Target, subtilisin inhibitor 1 from Andropogoneae: MGRGGLSARSATAVVVDGGGNKELKSSWPETVGKHMVEAIAIIKSERQDVILELHTADDPQPPDYNDQRVCLFLDDSLIVVRTPVVG

Starting binder, a nanobody (VHH): QVQLVESGGGLVQAGGSLRLSCAASGFTSDNQMRAWFRRAPGKEREFVAAIRVNSGRTFYTDSVKGRFTISRDHAKNTVSLQMNSLRPEDTAVYYCATVFDPNLDLYWGQGTRVTVSA

The two are predicted to dock like this:
Amino acid sequence: MGRGGLSARSATAVVVDGGGNKELKSSWPETVGKHMVEAIAIIKSERQDVILELHTADDPQPPDYNDQRVCLFLDDSLIVVRTPVVG
Amino acid sequence: QVQLVESGGGLVQAGGSLRLSCAASGFTSDNQMRAWFRRAPGKEREFVAAIRVNSGRTFYTDSVKGRFTISRDHAKNTVSLQMNSLRPEDTAVYYCATVFDPNLDLYWGQGTRVTVSA
């Protein structure tokens, strides 16, 4: 658990926000088949900045790109049926 | 401010039962999903069960089906998890979570520890 290995030698003491990578995750294929609450928990744990939208399985992806939006497409049992992506 | 307080954790022998409760405050809408997650030592947090508060519709991960029951008490704004036939692998910190329509904001409790001894 003790991560963030910042020390005088490595120029990294424990970093407050040091868990973030420069590369932002933008796709969550691992959430397909999971219940919406589980998918929300996964996405928000990795990208706290995104805004989630609920859609039915048949809805088209919104045509305007939005770099803060992640659409969840859900079946009647609230199971994720398409890969959530930023867009 | 939304607050979630879990209770009911403890030490129990395998085969035993515990009932967890999650009391919520700081909001006024029934349009929410309430869920239980758990994190065992050295493992990732995993989904356990969820309930849609306004309809009572429930969802369970496969490993707990038939043993765990999620339920609601609308009058007390609480959601409970009845855990029967407990196994050592159910040992974890259990967290209550809630998601509100339409913004899908996710809120967490601080957790309650469940230890199942062989």
């Amino acid at each position: 658990m003790g991560r963030g290995g910042l020390s005088a030698r490595s120029a990294t003491a424990v970093v407050v926000d040091g868990g973030g990578n420069k590369e932002l995750k933008s796709s969550w294929p691992e959430t397909v088949g999971k219940h919406m609450v589980e998918a929300i928990a996964i996405i928000k744990s990795e990208r706290q900045d995104v805004i989630l939208e609920l859609h039915t399985a048949d809805d088209p992806q919104p045509p305007d790109y939005n770099d803060q939006r992640v659409c969840l497409f859900l079946d009647d049992s609230l199971i994720v049926v398409r890969t959530p992506v930023v867009g | 401010q939304v607050q979630l307080v879990e209770s009911g954790g403890g030490l129990v022998q395998a085969g035993g039962s515990l009932r967890l409760s999650c009391a919520a405050s700081g909001f006024t809408s029934d349009n929410q999903m309430r869920a239980w997650f758990r994190r065992a030592p050295g493992k990732e947090r995993e989904f356990v069960a969820a309930i849609r508060v306004n309809s009572g519709r429930t969802f369970y991960t496969d490993s707990v089906k038939g043993r765990f029951t999620i339920s609601r008490d609308h009058a007390k704004n609480t959601v409970s998890l009845q855990m029967n036939s407990l196994r050592p692998e159910d040992t974890a910190v259990y967290y209550c979570a809630t998601v509100f329509d339409p913004n899908l904001d996710l809120y967490w409790g601080q957790g309650t520890r469940v230890t199942v001894s062989a």

The site centred on a target helix carrying Val37, Glu38, Ile40 and Ala41, flanked by His35 in a loop and by the strand residues Leu52, Leu54 and Leu78. The starting binder covered the helix with CDR1, CDR3 and the framework residues Phe37, Phe47 and Trp108, while CDR2 reached target His35, Asp76 and Ser77. Residues are numbered sequentially along each chain, not by an antibody scheme. All structures and binding effects described here were computed, and none was measured.

## Trial 1: Ala35→Val

Binder Ala35, in CDR1, rested against target Val37. With valine in its place, predicted affinity fell, and the starting sequence remained the working design. The variant could not be placed reliably on the target, suggesting little room for a branched side chain against the helix.

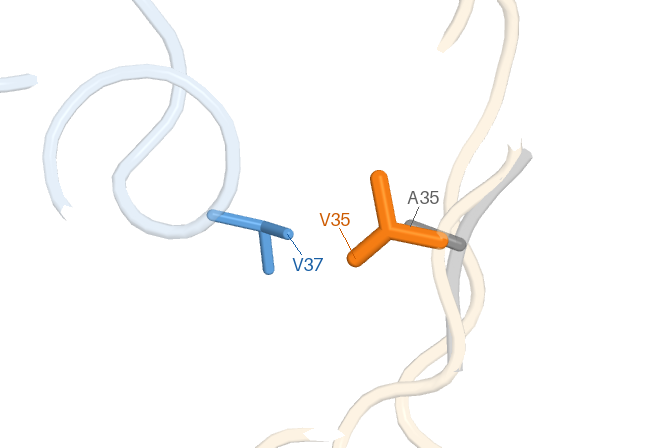
Ala35→Val laid onto the earlier pose beside target Val37, with the old side chain in gray, the new one in orange and the target in blue. Each close-up shows one of several predicted models, with close polar atoms joined by dashes; some don't hold up in repeat predictions, and the text doesn't count them.

## Trial 2: Phe59→Ser

Serine replaced Phe59, a CDR2 residue lying against target His35. The prediction was essentially unchanged, and the mutation was not kept. Ser59 only grazed His35, and binder Leu106 lost its contact with target Ile40. These contacts were apparently dispensable in this background.

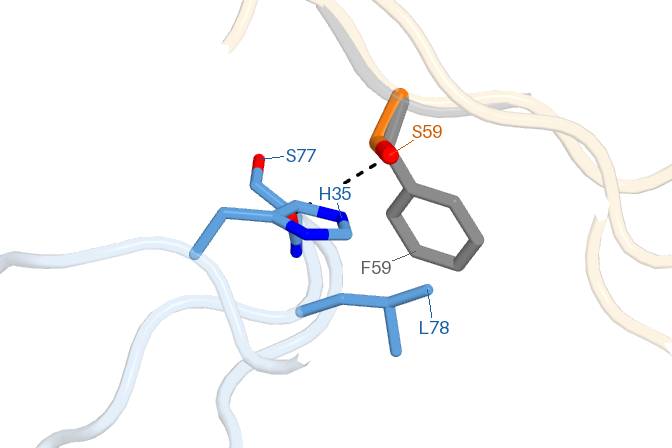
Phe59→Ser with target His35, Ser77 and Leu78, the old binder laid onto the new pose.

## Trial 3: Leu104→Val

In CDR3, Leu104 reached target Ile40, Leu52 and Leu54. Shortening it to valine made the design less likely to bind, by the model, so leucine stayed. No dependable binding arrangement emerged. Valine is also hydrophobic, but probably lacked the reach to fill this patch.

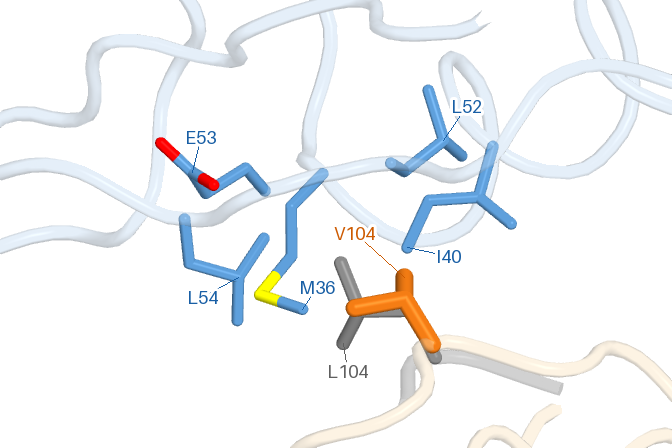
Leu104→Val with target Met36, Ile40, Leu52, Glu53 and Leu54.

## Trial 4: Met33→Val

Met33 in CDR1 touched target His35, Val37 and Leu78. The valine variant came out ahead in the prediction and became the working design. Val33 kept only the Val37 contact, while binder Ala50 now met target His35 and binder Leu104 lost target Ile40. The smaller, less flexible side chain may have let CDR2 settle closer to the target.

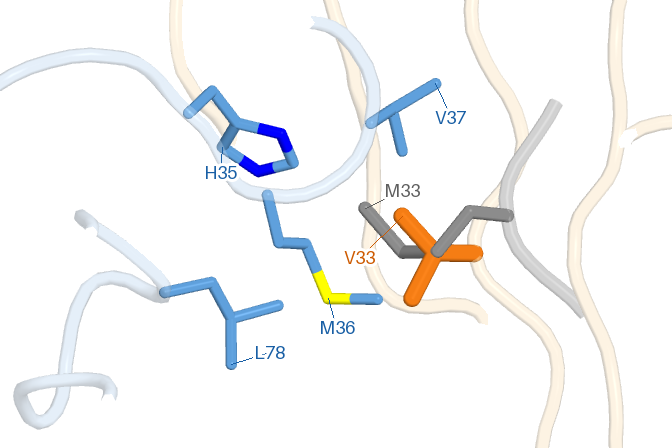
Met33→Val with target His35, Met36, Val37 and Leu78.

## Trial 5: Asn54→Ser

Asn54 in CDR2 had no persistent contact with the target. Exchanging it for serine left predicted affinity about level, and asparagine was retained. Ser54 did not engage the target either, consistent with a position outside the interface.

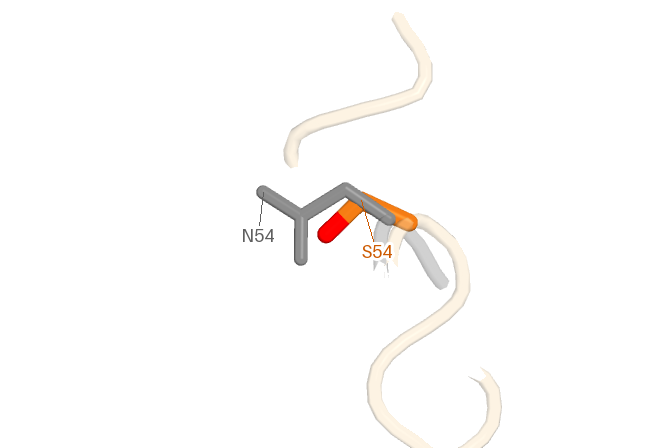
Asn54→Ser, with no target residue near enough to be drawn.

## Trial 6: Ala50→Asn

Ala50 in CDR2, now against target His35, was changed to asparagine. The modelled interface deteriorated, and the mutation was dropped. Asn50 nevertheless kept the contact and added a hydrogen bond to His35. That bond may not have repaid the cost of fitting a larger, polar group into a confined space.

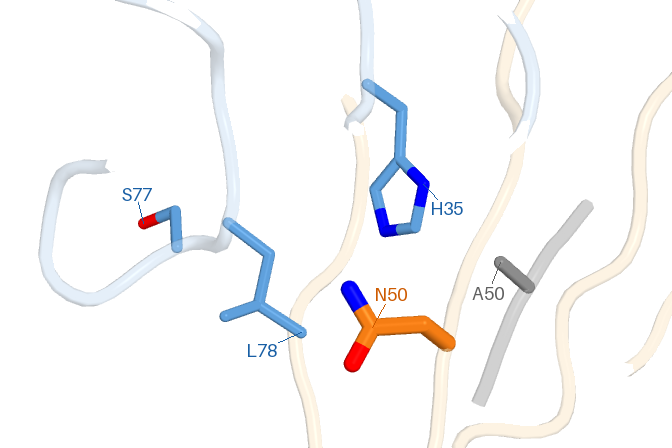
Ala50→Asn with target His35, Ser77 and Leu78.

## Trial 7: Val99→His

Val99 in CDR3 sat on target Val37 and Ile40. Predicted affinity fell sharply with histidine, and the working design kept valine. The model found no convincing complex, plausibly because a larger, polar ring suited neither the space nor the hydrophobic face of the helix.

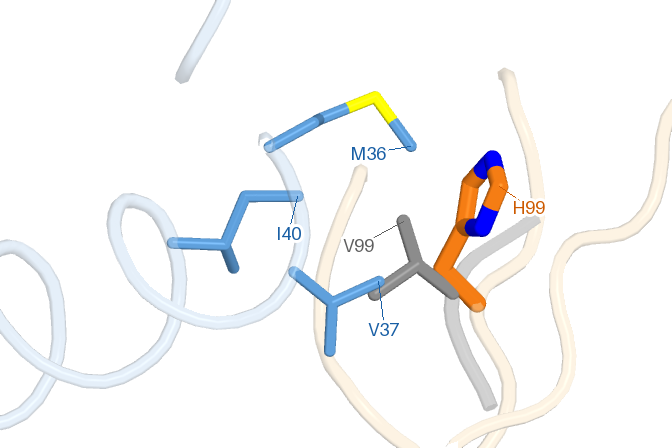
Val99→His with target Met36, Val37 and Ile40.

## Trial 8: Ala50→Leu

Leucine was substituted for binder Ala50, the neighbour of target His35. This variant came out far behind in the prediction and was discarded. Its position on the target was uncertain. Since both a polar and a hydrophobic replacement had done worse than alanine, size was the likely constraint.

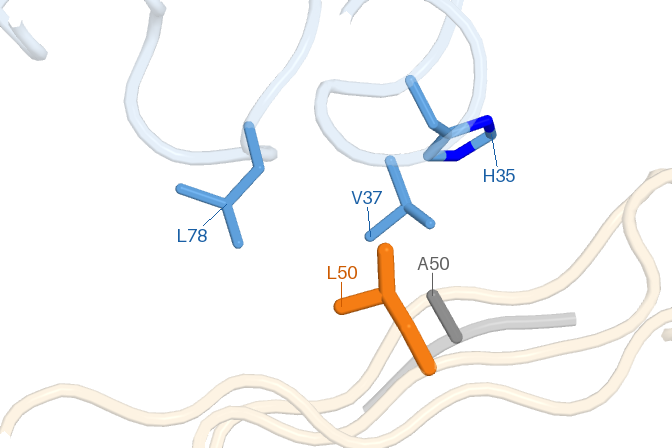
Ala50→Leu with target His35, Val37 and Leu78.

## Trial 9: Asn103→Thr

Asn103 in CDR3 made no lasting contact with the target. With threonine, the design was about as likely to bind, by the model, and the working design stood. Thr103 likewise found no steady partner, so the position seemed to contribute little despite adjoining binder Leu104.

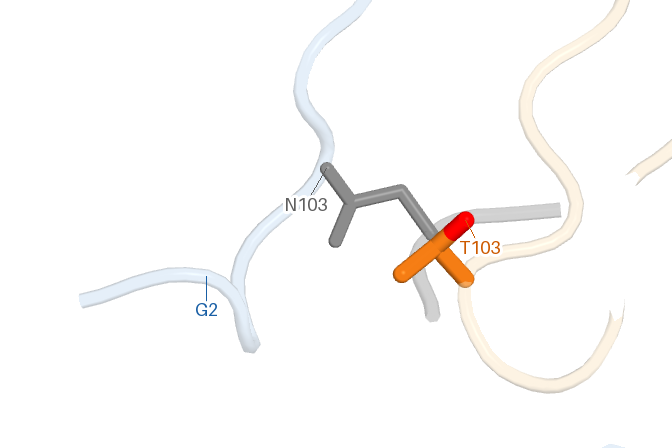
Asn103→Thr with target Gly2, the old binder laid onto the new pose.

## Trial 10: Phe59→Leu

In the working design, binder Phe59 contacted target His35 and Ile79. On mutation to leucine, the modelled interface deteriorated markedly, and phenylalanine stayed. No reliable complex was obtained. The contacts do not explain why serine had been tolerated and leucine was not, although serine was tested before Met33→Val, and the ring may have mattered more afterwards.

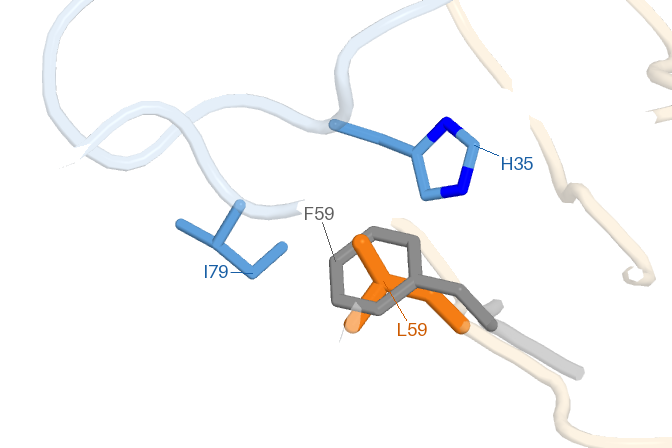
Phe59→Leu with target His35 and Ile79.

## Trial 11: Ala35→Phe

Binder Ala35, facing target Val37, was replaced with phenylalanine. The model rated this design much less likely to bind, and it was set aside. As with valine here, the binding mode was unresolved. The heavier penalty for the larger residue pointed to crowding against the helix.

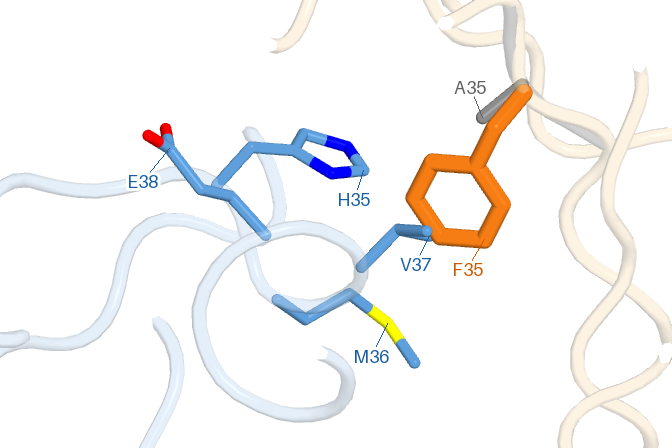
Ala35→Phe laid onto the earlier pose, with target His35, Met36, Val37 and Glu38.

## Trial 12: Arg57→Asn

Arg57 in CDR2 formed a hydrogen bond to the backbone of target Asp76. Predicted affinity rose with asparagine, and the working design became Met33→Val/Arg57→Asn. Asn57 had no stable contact with the target, so the contacts do not account for the gain. Possibly, holding a long, charged side chain in place had cost more than its hydrogen bond returned.

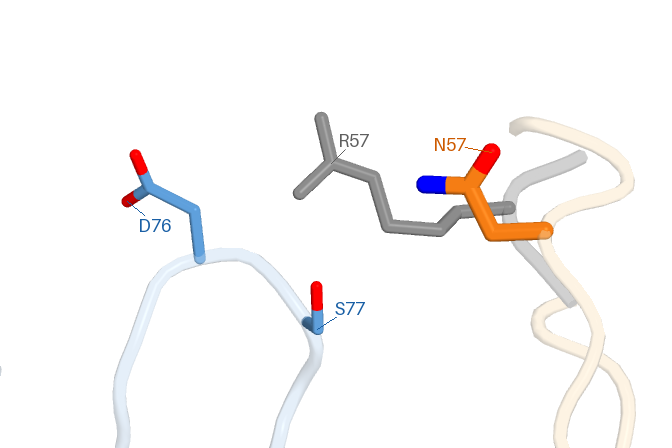
Arg57→Asn with target Asp76 and Ser77.

## Trial 13: Arg52→Tyr

Arg52 in CDR2 lay against target Leu78. Tyrosine put the design far behind in the prediction and was not adopted. The variant had no well-defined placement. A rigid ring may have been unable to follow the path taken by the flexible arginine chain.

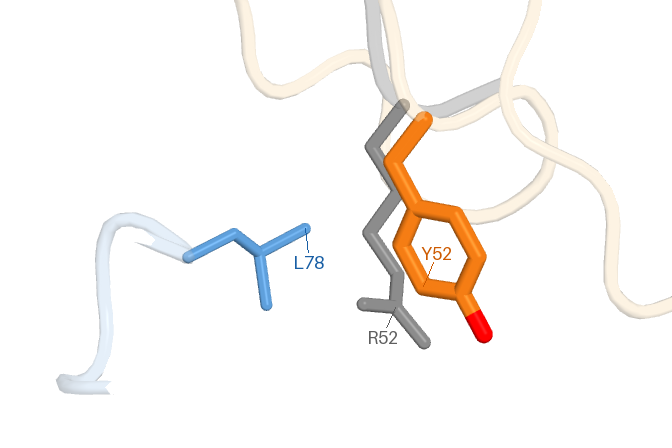
Arg52→Tyr with target Leu78.

## Trial 14: Arg52→Asn

The same binder arginine, in contact with target Leu78, was changed to asparagine. Predicted affinity fell, leaving the working design as it was. Asn52 scarcely reached Leu78, probably because it lacks the long aliphatic stretch that arginine can lay against a leucine.

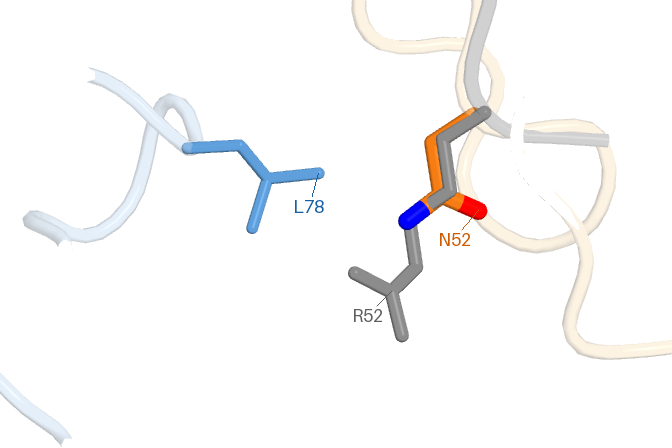
Arg52→Asn with target Leu78.

## Trial 15: Arg52→Leu

Leucine was tested in place of binder Arg52, again opposite target Leu78. The design became far less likely to bind, by the model, and arginine was kept. The complex could not be modelled with confidence. Hydrophobicity alone appeared insufficient: together, the substitutions here suggested a need for arginine's length and flexibility, or perhaps its charge.

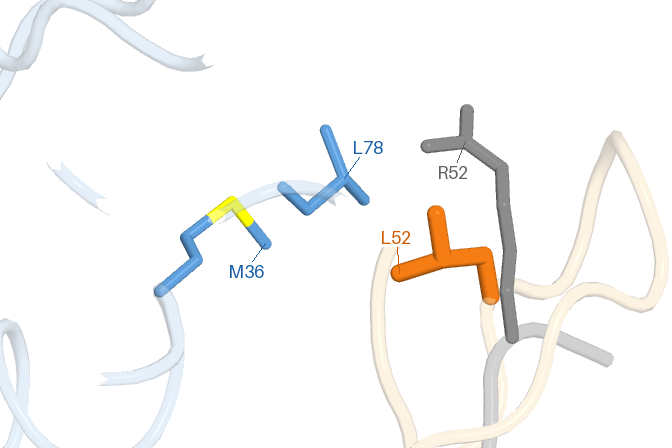
Arg52→Leu with target Met36 and Leu78.

## Trial 16: Asp101→Leu

Asp101 in CDR3 made only glancing contact with target Leu54. With leucine, the modelled interface improved greatly, and the mutation joined the working design. Leu101 settled against target Met36, which binder Val99 now also touched, and binder Leu104 gained target Leu72. Replacing a charge with a hydrophobic side chain probably allowed CDR3 to sit more fully on this nonpolar surface.

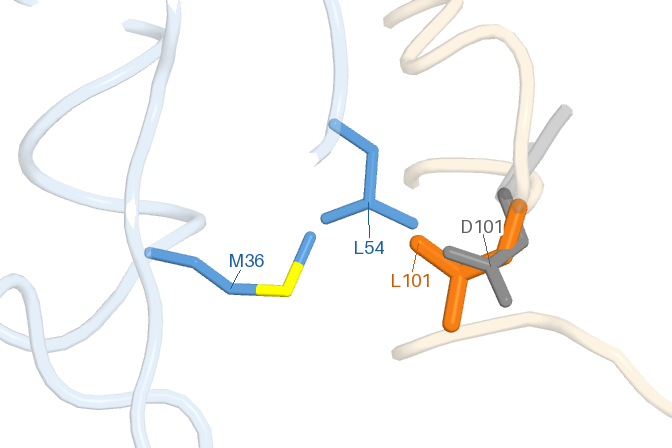
Asp101→Leu with target Met36 and Leu54.

## Final design

The best design in the series carried Met33→Val/Arg57→Asn/Asp101→Leu. It came out far ahead of the starting binder in the prediction, and its interface was modelled with confidence.

Final sequence: QVQLVESGGGLVQAGGSLRLSCAASGFTSDNQVRAWFRRAPGKEREFVAAIRVNSGNTFYTDSVKGRFTISRDHAKNTVSLQMNSLRPEDTAVYYCATVFLPNLDLYWGQGTRVTVSA

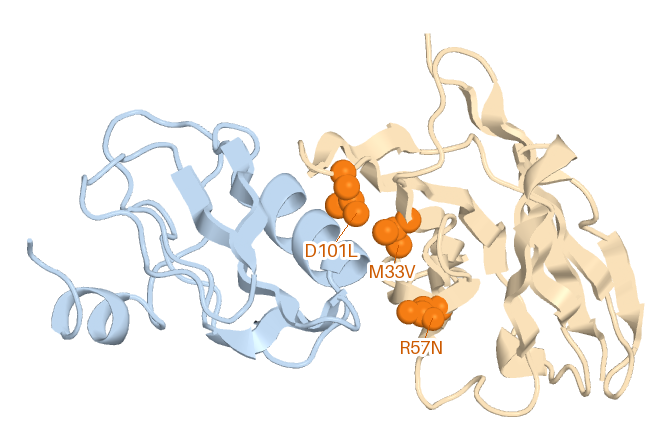
The final complex, with the target in pale blue, the binder in pale orange and the side chains of Met33→Val/Arg57→Asn/Asp101→Leu as orange spheres.

## What the predictions favored

The predictions favored a close-fitting hydrophobic surface over the target helix and adjacent strands. In CDR3, Val99 and Leu101 met target Met36, with Val99 also covering Val37 and Ile40, while Leu104 spanned target Ile40, Leu52, Leu54 and Leu72. Aliphatic side chains of suitable length were preferred here. Binder Phe37, Phe47, Leu106 and Trp108 completed the cover of the helix but were not varied.

Near target His35 and Val37, the model preferred small binder residues: valine at 33 and alanine at 35 and 50. It also favored the long Arg52 against target Leu78 and, once Val33 was present, phenylalanine over leucine at 59, against target His35 and Ile79. Binder positions 54 and 103 were indifferent to the small polar exchanges tried.

The binder features to avoid, by these predictions, were added bulk at 35 or 50, a polar ring at 99, an acidic residue at 101, a shorter chain at 104 and loss of arginine at 52. Hydrogen bonds were a poor guide, since predicted affinity fell when one was gained at 50 and rose when one was lost at 57.